# Nanobody substitutions against a HEPN domain-containing protein

The target was a HEPN domain-containing protein from unclassified Acidobacteriota, possibly a single domain of the full protein. Its site was a largely helical, acidic surface, running roughly from Q20 to the loop holding W31 and E32, and from E115 to E129. Nothing was measured in the laboratory: all structures and effects described here were computed.

Target sequence: MAKTKKQRVAEARDHLSRAQQQCDQAATDAWEPAEPADCVTKCFYAFENAVVAAAVGVGIAWTKNHVEKARLAKRLFDENKVRTDVSSNLTWLNPVRKDISYGEPGEELANVDLEDLVSDLEAFINEVEELLVSIEEG

Starting nanobody (VHH): QVQLVESGGALVQPGGSLRLSCAASGFTHPITRMRWYRQAPGKEREWVAGMFVYTGVKSYEDSVKGRFTISRDDARNTVYLQMNSLKPEDTAVYYCNVYSGSSYWGQGTQVTVSS

Folding the sequences together gives this model.
């Protein structure tokens, strides 16, 4: 059953709101005193939620699988639905996030530039917001 | 062409105030983070203040907290550093740094705090 444009945008905005909330928290975690594990984890889920928001907005199906969400990010970029390819962010963050969740953060966490990660996330969330506005008005 | 131009550096007495500006132009991608750094003679460049553009979250190096304020003017694509209660140890070249998919630096502006 096909959803209307209004239904897609409303659902997309729910996902984007979760992404924004996670981004706001990650931004706090990125500054001194930094909380790297919390920051990375929030950025990972925020990127995923923003990707899902974009997909829902343009009417592309999504799944809960983390690897499939990274593929979805690549598809959205390749099909010119978004201007930024965040699939690489999701791909390298996923194992870091997973190690954190098992209480085993690896050496790679110490090398993450948290401020750059948050900045990239903020840019993508804003891009998806612009996309949803465009869909709603067109 | 991307350009970052700092201004506002001057000679000022201890306890005085200055407002530094960093005007950004030519960016094709949004600026999402702004920072100020400083470098005193013979020292390494050190971070002073930072701000995430969309969340508005700010942070400061401990020695400047309560004295310095980072801010921005969206209409002019300009970031500011308001510096109050200046001390001789604040003497340095101050650099603007912005993030827009990659990092960009300005040329610096000299602040000298001396009686």
């Amino acid at each position: 059953m096909a959803k209307t444009k209004k239904q897609r945008v409303a659902e997309a905005r729910d996902h984007l709101s979760r992404a924004q909330q996670q981004c706001d928290q990650a931004a706090t975690d990125a500054w001194e005193p930094a909380e790297p594990a919390d920051c990375v984890t929030k950025c990972f889920y925020a990127f995923e939620n923003a990707v899902v928001a974009a997909a829902v907005g343009v009417g592309i199906a999504w799944t809960k699988n983390h690897v499939e969400k990274a593929r979805l990010a690549k598809r959205l970029f390749d099909e010119n639905k978004v201007r930024t390819d965040v699939s690489s962010n999701l791909t390298w963050l996923n194992p870091v996030r997973k190690d954190i969740s098992y209480g085993e953060p690896g050496e790679e966490l110490a090398n993450v530039d948290l401020e750059d990660l948050v900045s990239d996330l903020e840019a993508f969330i804003n891009e998806v917001e612009e996309l949803l506005v465009s869909i709603e008005e067109g | 062409q991307v350009q970052l131009v700092e201004s506002g550096g001057a000679l000022v007495q201890p306890g005085g105030s200055l407002r530094l500006s960093c005007a950004a132009s030519g960016f094709t991608h949004p600026i999402t983070r702004m920072r100020w750094y400083r470098q005193a003679p013979g020292k390494e460049r050190e971070w002073v203040a930072g701000m995430f553009v969309y969340t508005g979250v700010k942070s400061y190096e401990d020695s400047v907290k309560g004295r310095f304020t980072i801010s921005r003017d969206d209409a002019r694509n300009t970031v500011y550093l308001q510096m109050n209660s200046l001390k001789p140890e604040d003497t340095a070249v101050y650099y603007c740094n912005v993030y827009s998919g990659s990092s960009y630096w300005g040329q610096g502006t000299q602040v000298t705090v001396s009686s």

Residues were numbered sequentially along each chain, not by an antibody scheme. Each mutant was made from, and compared with, the best design so far.

## T to R at position 32, T to K at position 55, V to F at position 57

The predicted effect of these substitutions was negative, and the starting design was kept. In CDR1, T32 had hydrogen-bonded to the backbone of target S119. In CDR2, T55 had hydrogen-bonded to target E122, and V57 had rested against target A27. The mutant could not be placed reliably; crowding by three larger side chains was plausible, but none could be singled out.

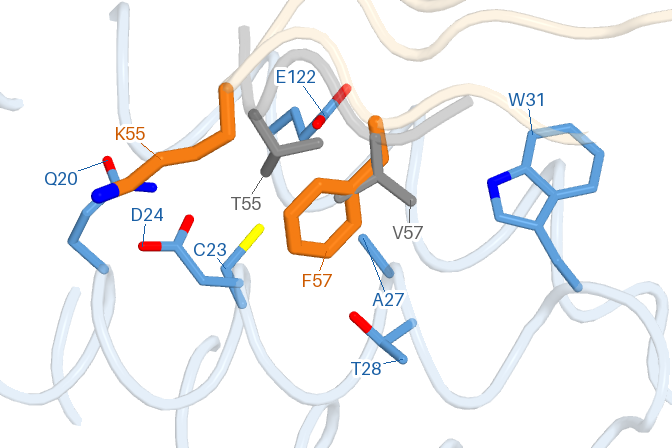
T to K at position 55 and V to F at position 57, overlaid on the earlier pose near target D24, A27 and E122, with old side chains gray, new ones orange and target residues blue. Each close-up shows one of several predicted models, with close polar atoms joined by dashes; some don't hold up in repeat predictions, and the text doesn't count them.

## S to N at position 103

This CDR3 substitution had a positive predicted effect and was carried forward. S103 had made no consistent contact, while N103 just grazed target D116. An amide can donate a hydrogen bond to a carboxylate, but so faint a contact did little to explain the gain.

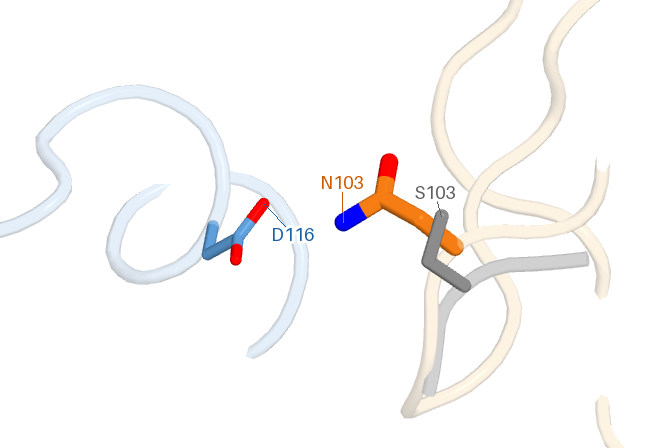
S to N at position 103, beside target D116.

## Y to S at position 99

The predicted effect was strongly negative. In CDR3, Y99 had lain against target D116, S119 and D120 and hydrogen-bonded to D120. With serine, no dependable binding mode emerged, probably because it was too short to span that stretch of helix.

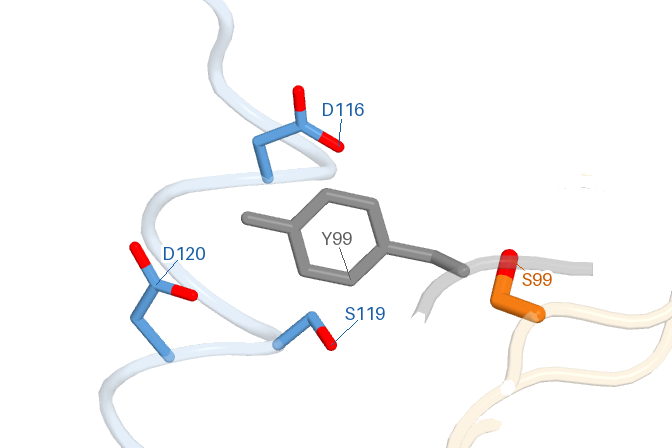
Y to S at position 99, with target D116, S119 and D120.

## F to Q at position 52, T to I at position 55

For this CDR2 pair, the predicted effect was strongly negative, and the mutant's placement was uncertain. F52 had bridged both parts of the site, touching target A27, A30, W31, E115, V118 and E122. Glutamine removed that broad nonpolar ring, while isoleucine removed the hydroxyl of T55 beside target E122. Either loss could have been responsible.

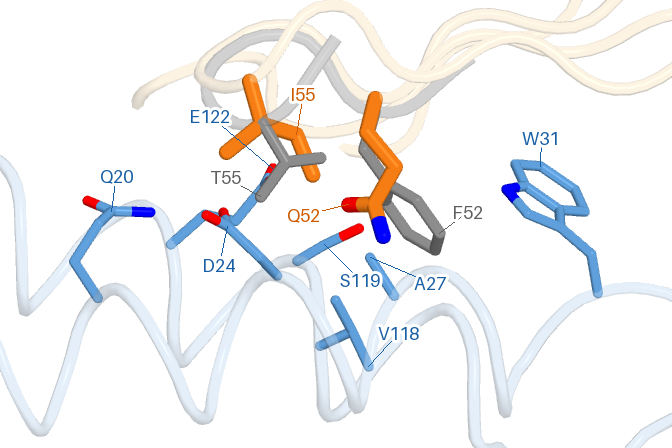
F to Q at position 52 and T to I at position 55, overlaid on the earlier pose near target A27, W31, V118 and E122.

## S to D at position 59

A negative effect was predicted for this CDR2 substitution. D59 kept the serine's contact with target W31 and added a hydrogen bond to the backbone of target E32. Placing a carboxylate near that glutamate may have cost more than the bond returned.

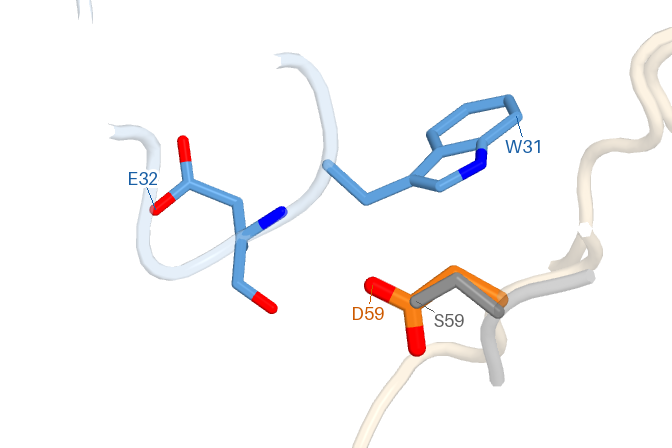
S to D at position 59, with target W31 and E32.

## K to R at position 58

The predicted effect was neutral, and lysine was retained. K58 in CDR2 had only brushed target W31, and R58 made no lasting contact, consistent with a charge-preserving change at the edge of the interface.

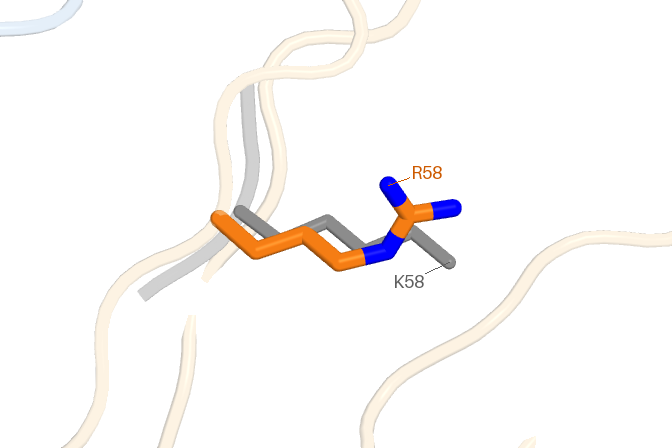
K to R at position 58, with no target residue near enough to be drawn.

## P to S at position 30, Y to R at position 54

Together these had a strongly positive predicted effect, and the mutant became the best design so far. In CDR1, S30 hydrogen-bonded to target N126, where proline had made no stable contact. In CDR2, Y54 had touched target E122 and N126. R54 preserved its hydrogen bond to N126, added another to Q20, and lay along Q20, E122 and I125.

The backbones of binder V53 and R54 also gained hydrogen bonds to target E122, although T55 no longer packed against it. Arginine's reach and charge plausibly suited this polar, acidic area, but the contributions of the two substitutions were not separated.

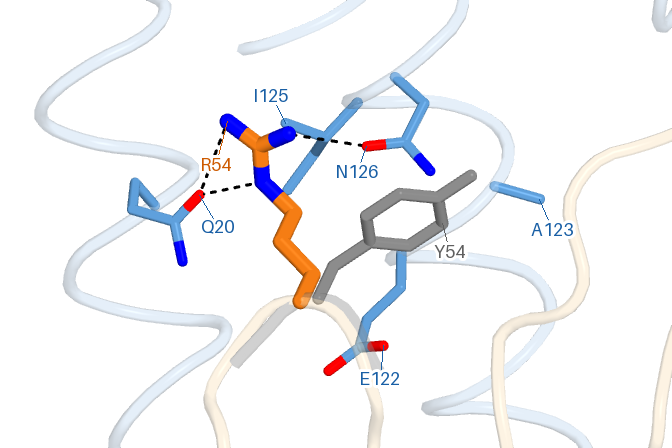
Y to R at position 54, with target Q20, E122, I125 and N126.

## G to R at position 50

Here the predicted effect was strongly negative. G50 in CDR2 had been in marginal contact with target W31, and the mutant had no well-defined binding mode. Glycine probably left room for the tryptophan, room that arginine would fill.

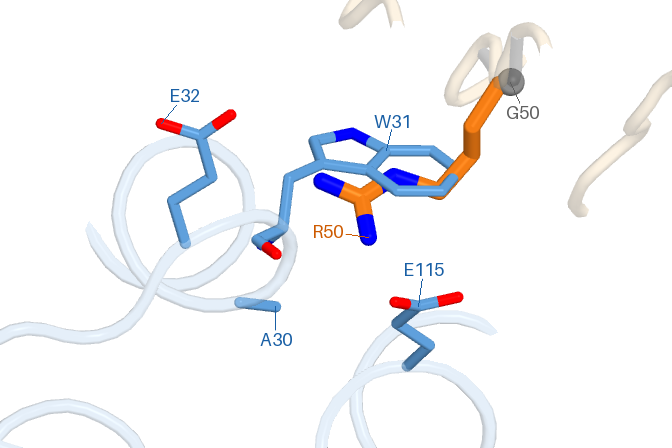
G to R at position 50, overlaid on the earlier pose near target A30, W31, E32 and E115.

## T to F at position 55

Phenylalanine produced a strongly negative predicted effect. T55 had fitted against target C23, D24 and A27 while hydrogen-bonding to E122. The mutant could not be positioned with confidence, suggesting that this spot did not suit a bulky ring with no hydroxyl.

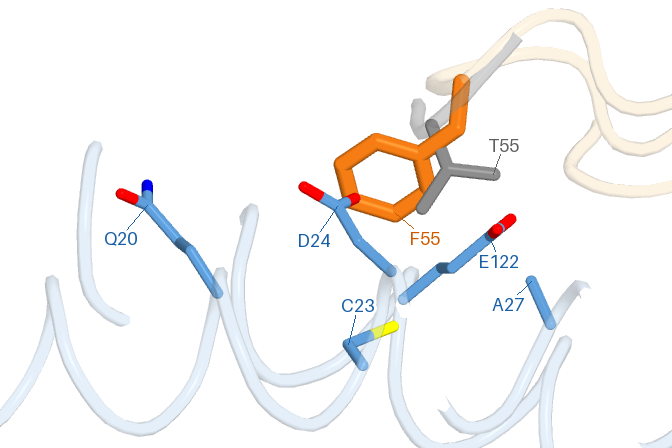
T to F at position 55, with target C23, D24, A27 and E122.

## T to S at position 55

With serine, the predicted effect was positive, and this became the best design so far. S55 kept the hydrogen bonds to target E122 and the contact with D24, but no longer touched C23 or A27. The hydroxyl thus appeared to matter more than the methyl group, whose removal may have eased a tight fit.

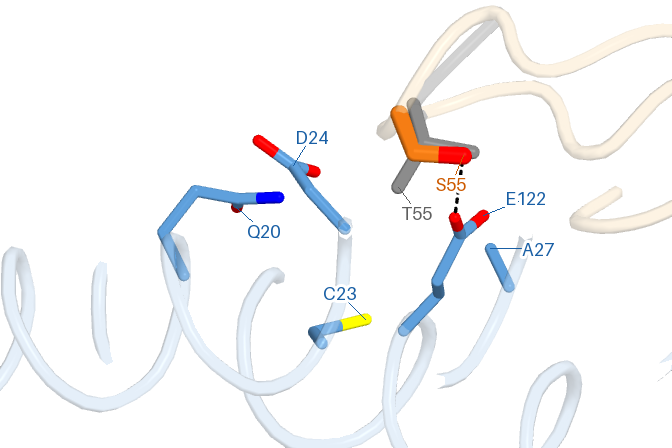
T to S at position 55, with target C23, D24, A27 and E122.

## S to Q at position 30, T to R at position 32, Y to R at position 99

This combination had a strongly negative predicted effect and gave no trustworthy complex. It replaced the binder's hydrogen-bonding partners for target N126, S119 and D120, respectively. T32 had sat close against target S119, E122 and A123, where arginine might not fit, but its role was not isolated.

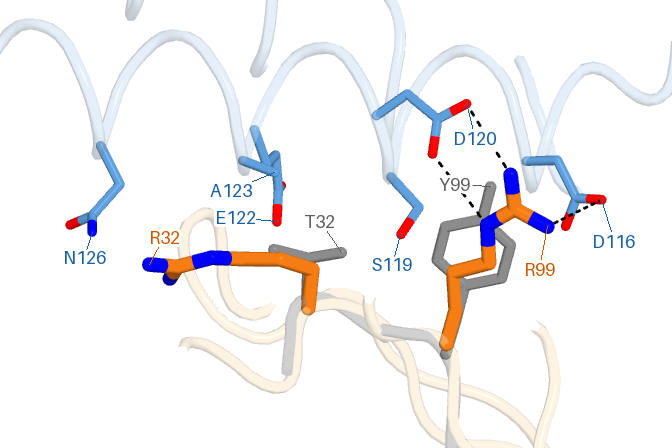
T to R at position 32 and Y to R at position 99, with target D116, S119, D120 and A123.

## Y to R at position 99

Alone, this substitution had a negative predicted effect, and tyrosine was retained. R99 formed salt bridges with target D116 and D120, though it lost the tyrosine's packing against D120. Binder T32 and N103 gained hydrogen bonds, but those from binder S30, R33 and V57 to target N126, S119 and W31 disappeared. Locally matched charges apparently did not offset the disturbance elsewhere.

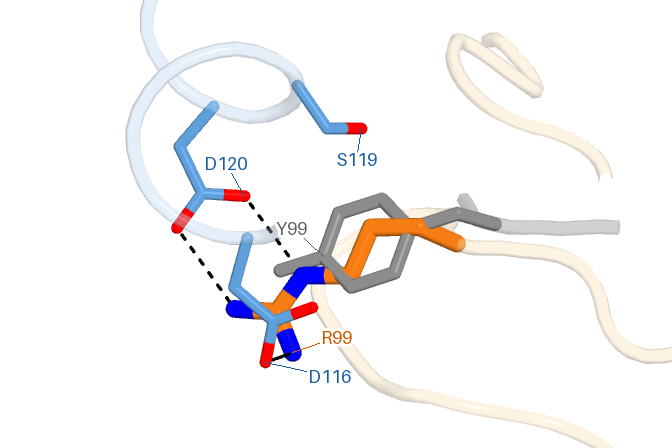
Y to R at position 99, with target D116, S119 and D120.

## R to A at position 33, V to S at position 53, R to K at position 54

The predicted effect was strongly negative, with the binding mode left unresolved. In CDR1, R33 had touched target W31 and E115 and formed a salt bridge with D116, all probably beyond alanine's reach. V53 had bonded to target E122 through its backbone, and lysine lacked the branched head with which R54 could link target Q20 and N126. The loss could not be assigned to one substitution.

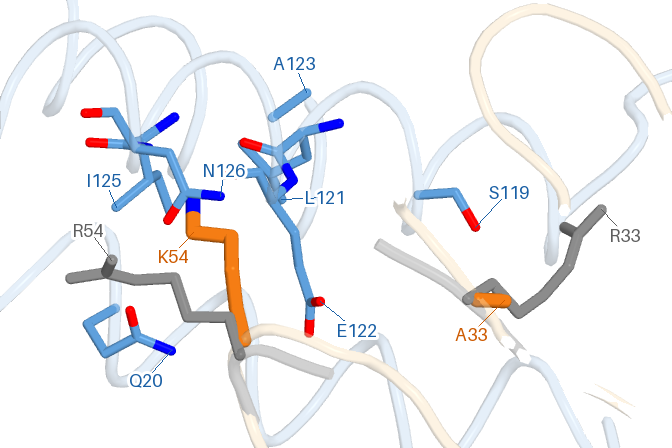
R to K at position 54 and R to A at position 33, overlaid on the earlier pose near target Q20, S119, E122 and N126.

## V to L at position 57

Leucine's predicted effect was negative. L57 touched target T28 and W31 as well as A27, but lost the valine's backbone hydrogen bond to W31. Binder S30, R33 and S55 also lost contacts with target N126, W31 and D24, respectively. The longer side chain may have nudged the nanobody out of position.

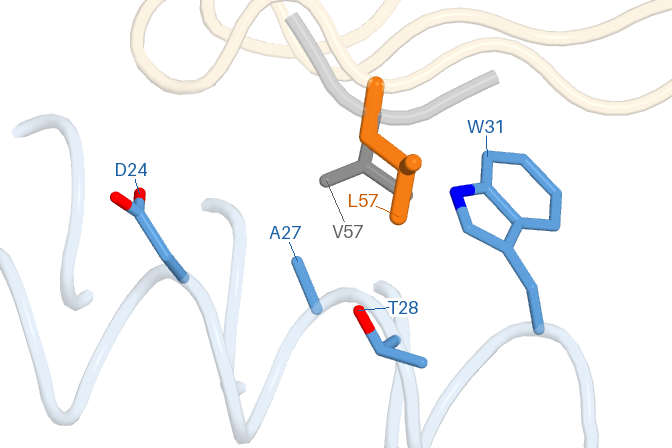
V to L at position 57, with target D24, A27, T28 and W31.

## S to P at position 30, R to Q at position 54, S to Y at position 59

A strongly negative effect was predicted, and no reliable placement was found. The substitutions removed the serine that bonded to target N126, shortened and neutralized the side chain reaching target Q20, and put a large ring beside target W31. Proline at position 30 had been tolerated in the starting design, so it was unlikely to be the whole explanation.

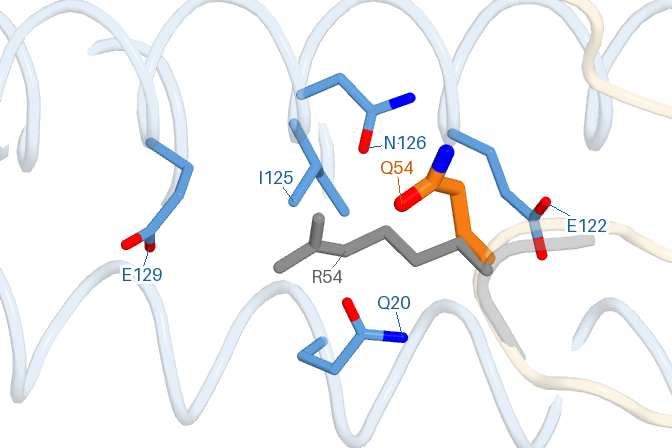
R to Q at position 54, overlaid on the earlier pose near target Q20, E122, I125 and N126.

## R to L at position 33, K to T at position 58, Y to R at position 99

The predicted effect of this combination was positive, and it was adopted. L33 gave up the arginine's salt bridge and hydrogen bonds but packed against target W31, E115 and S119. T58, like the lysine, only skimmed W31. R99 again formed salt bridges with target D116 and D120. Binder R35 gained contact with W31 and a salt bridge to D116, while V57 lost its backbone bond to W31.

Since R99 alone had been unfavorable, the gain depended on one or both of its companions. One possibility was that L33 relieved crowding among binder arginines near target D116, although a contribution from T58 was not excluded.

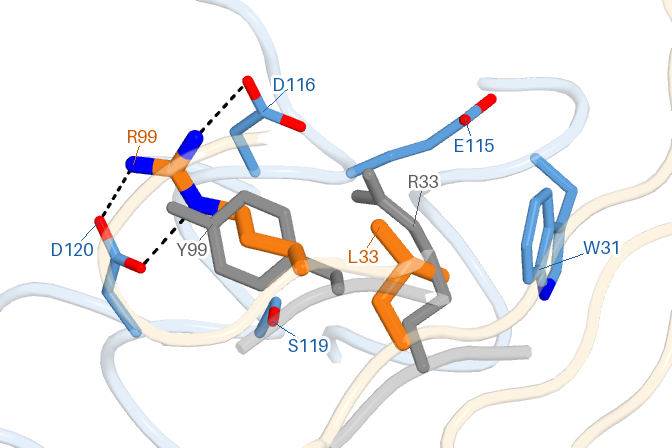
R to L at position 33 and Y to R at position 99, with target W31, E115, D116, S119 and D120.

## The resulting design

That mutant was the best overall, with a confidently modelled interface and a strongly positive predicted effect relative to the start. It carried the new residues S30, L33, R54, S55, T58, R99 and N103, the last now hydrogen-bonded to target D116.

Final sequence: QVQLVESGGALVQPGGSLRLSCAASGFTHSITLMRWYRQAPGKEREWVAGMFVRSGVTSYEDSVKGRFTISRDDARNTVYLQMNSLKPEDTAVYYCNVRSGSNYWGQGTQVTVSS

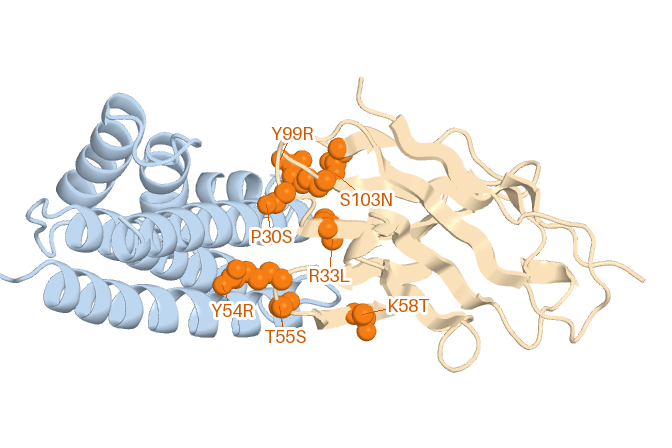
The whole final complex, with the target pale blue, the binder pale orange and side chains that differ from the start as orange spheres.

## What the predictions favored

The favored binder surrounded target W31 with L33, R35, W47 and the aromatic F52, which also reached target A27 and V118. Near target E122 and N126, it used small hydroxyl side chains at positions 30, 32 and 55, backbone hydrogen bonds from CDR2, and a long, hydrogen-bonding arginine at position 54. Target E115, D116 and D120 were met by binder R35, N103 and a long side chain at position 99, where arginine was preferred to tyrosine only alongside L33 and T58.

The predictions disfavored added bulk at binder positions 50, 55 and 57, a short side chain at 99, and an acid at 59 near target E32. On this acidic surface, positive charge appeared to help only where it had room and compatible neighbors.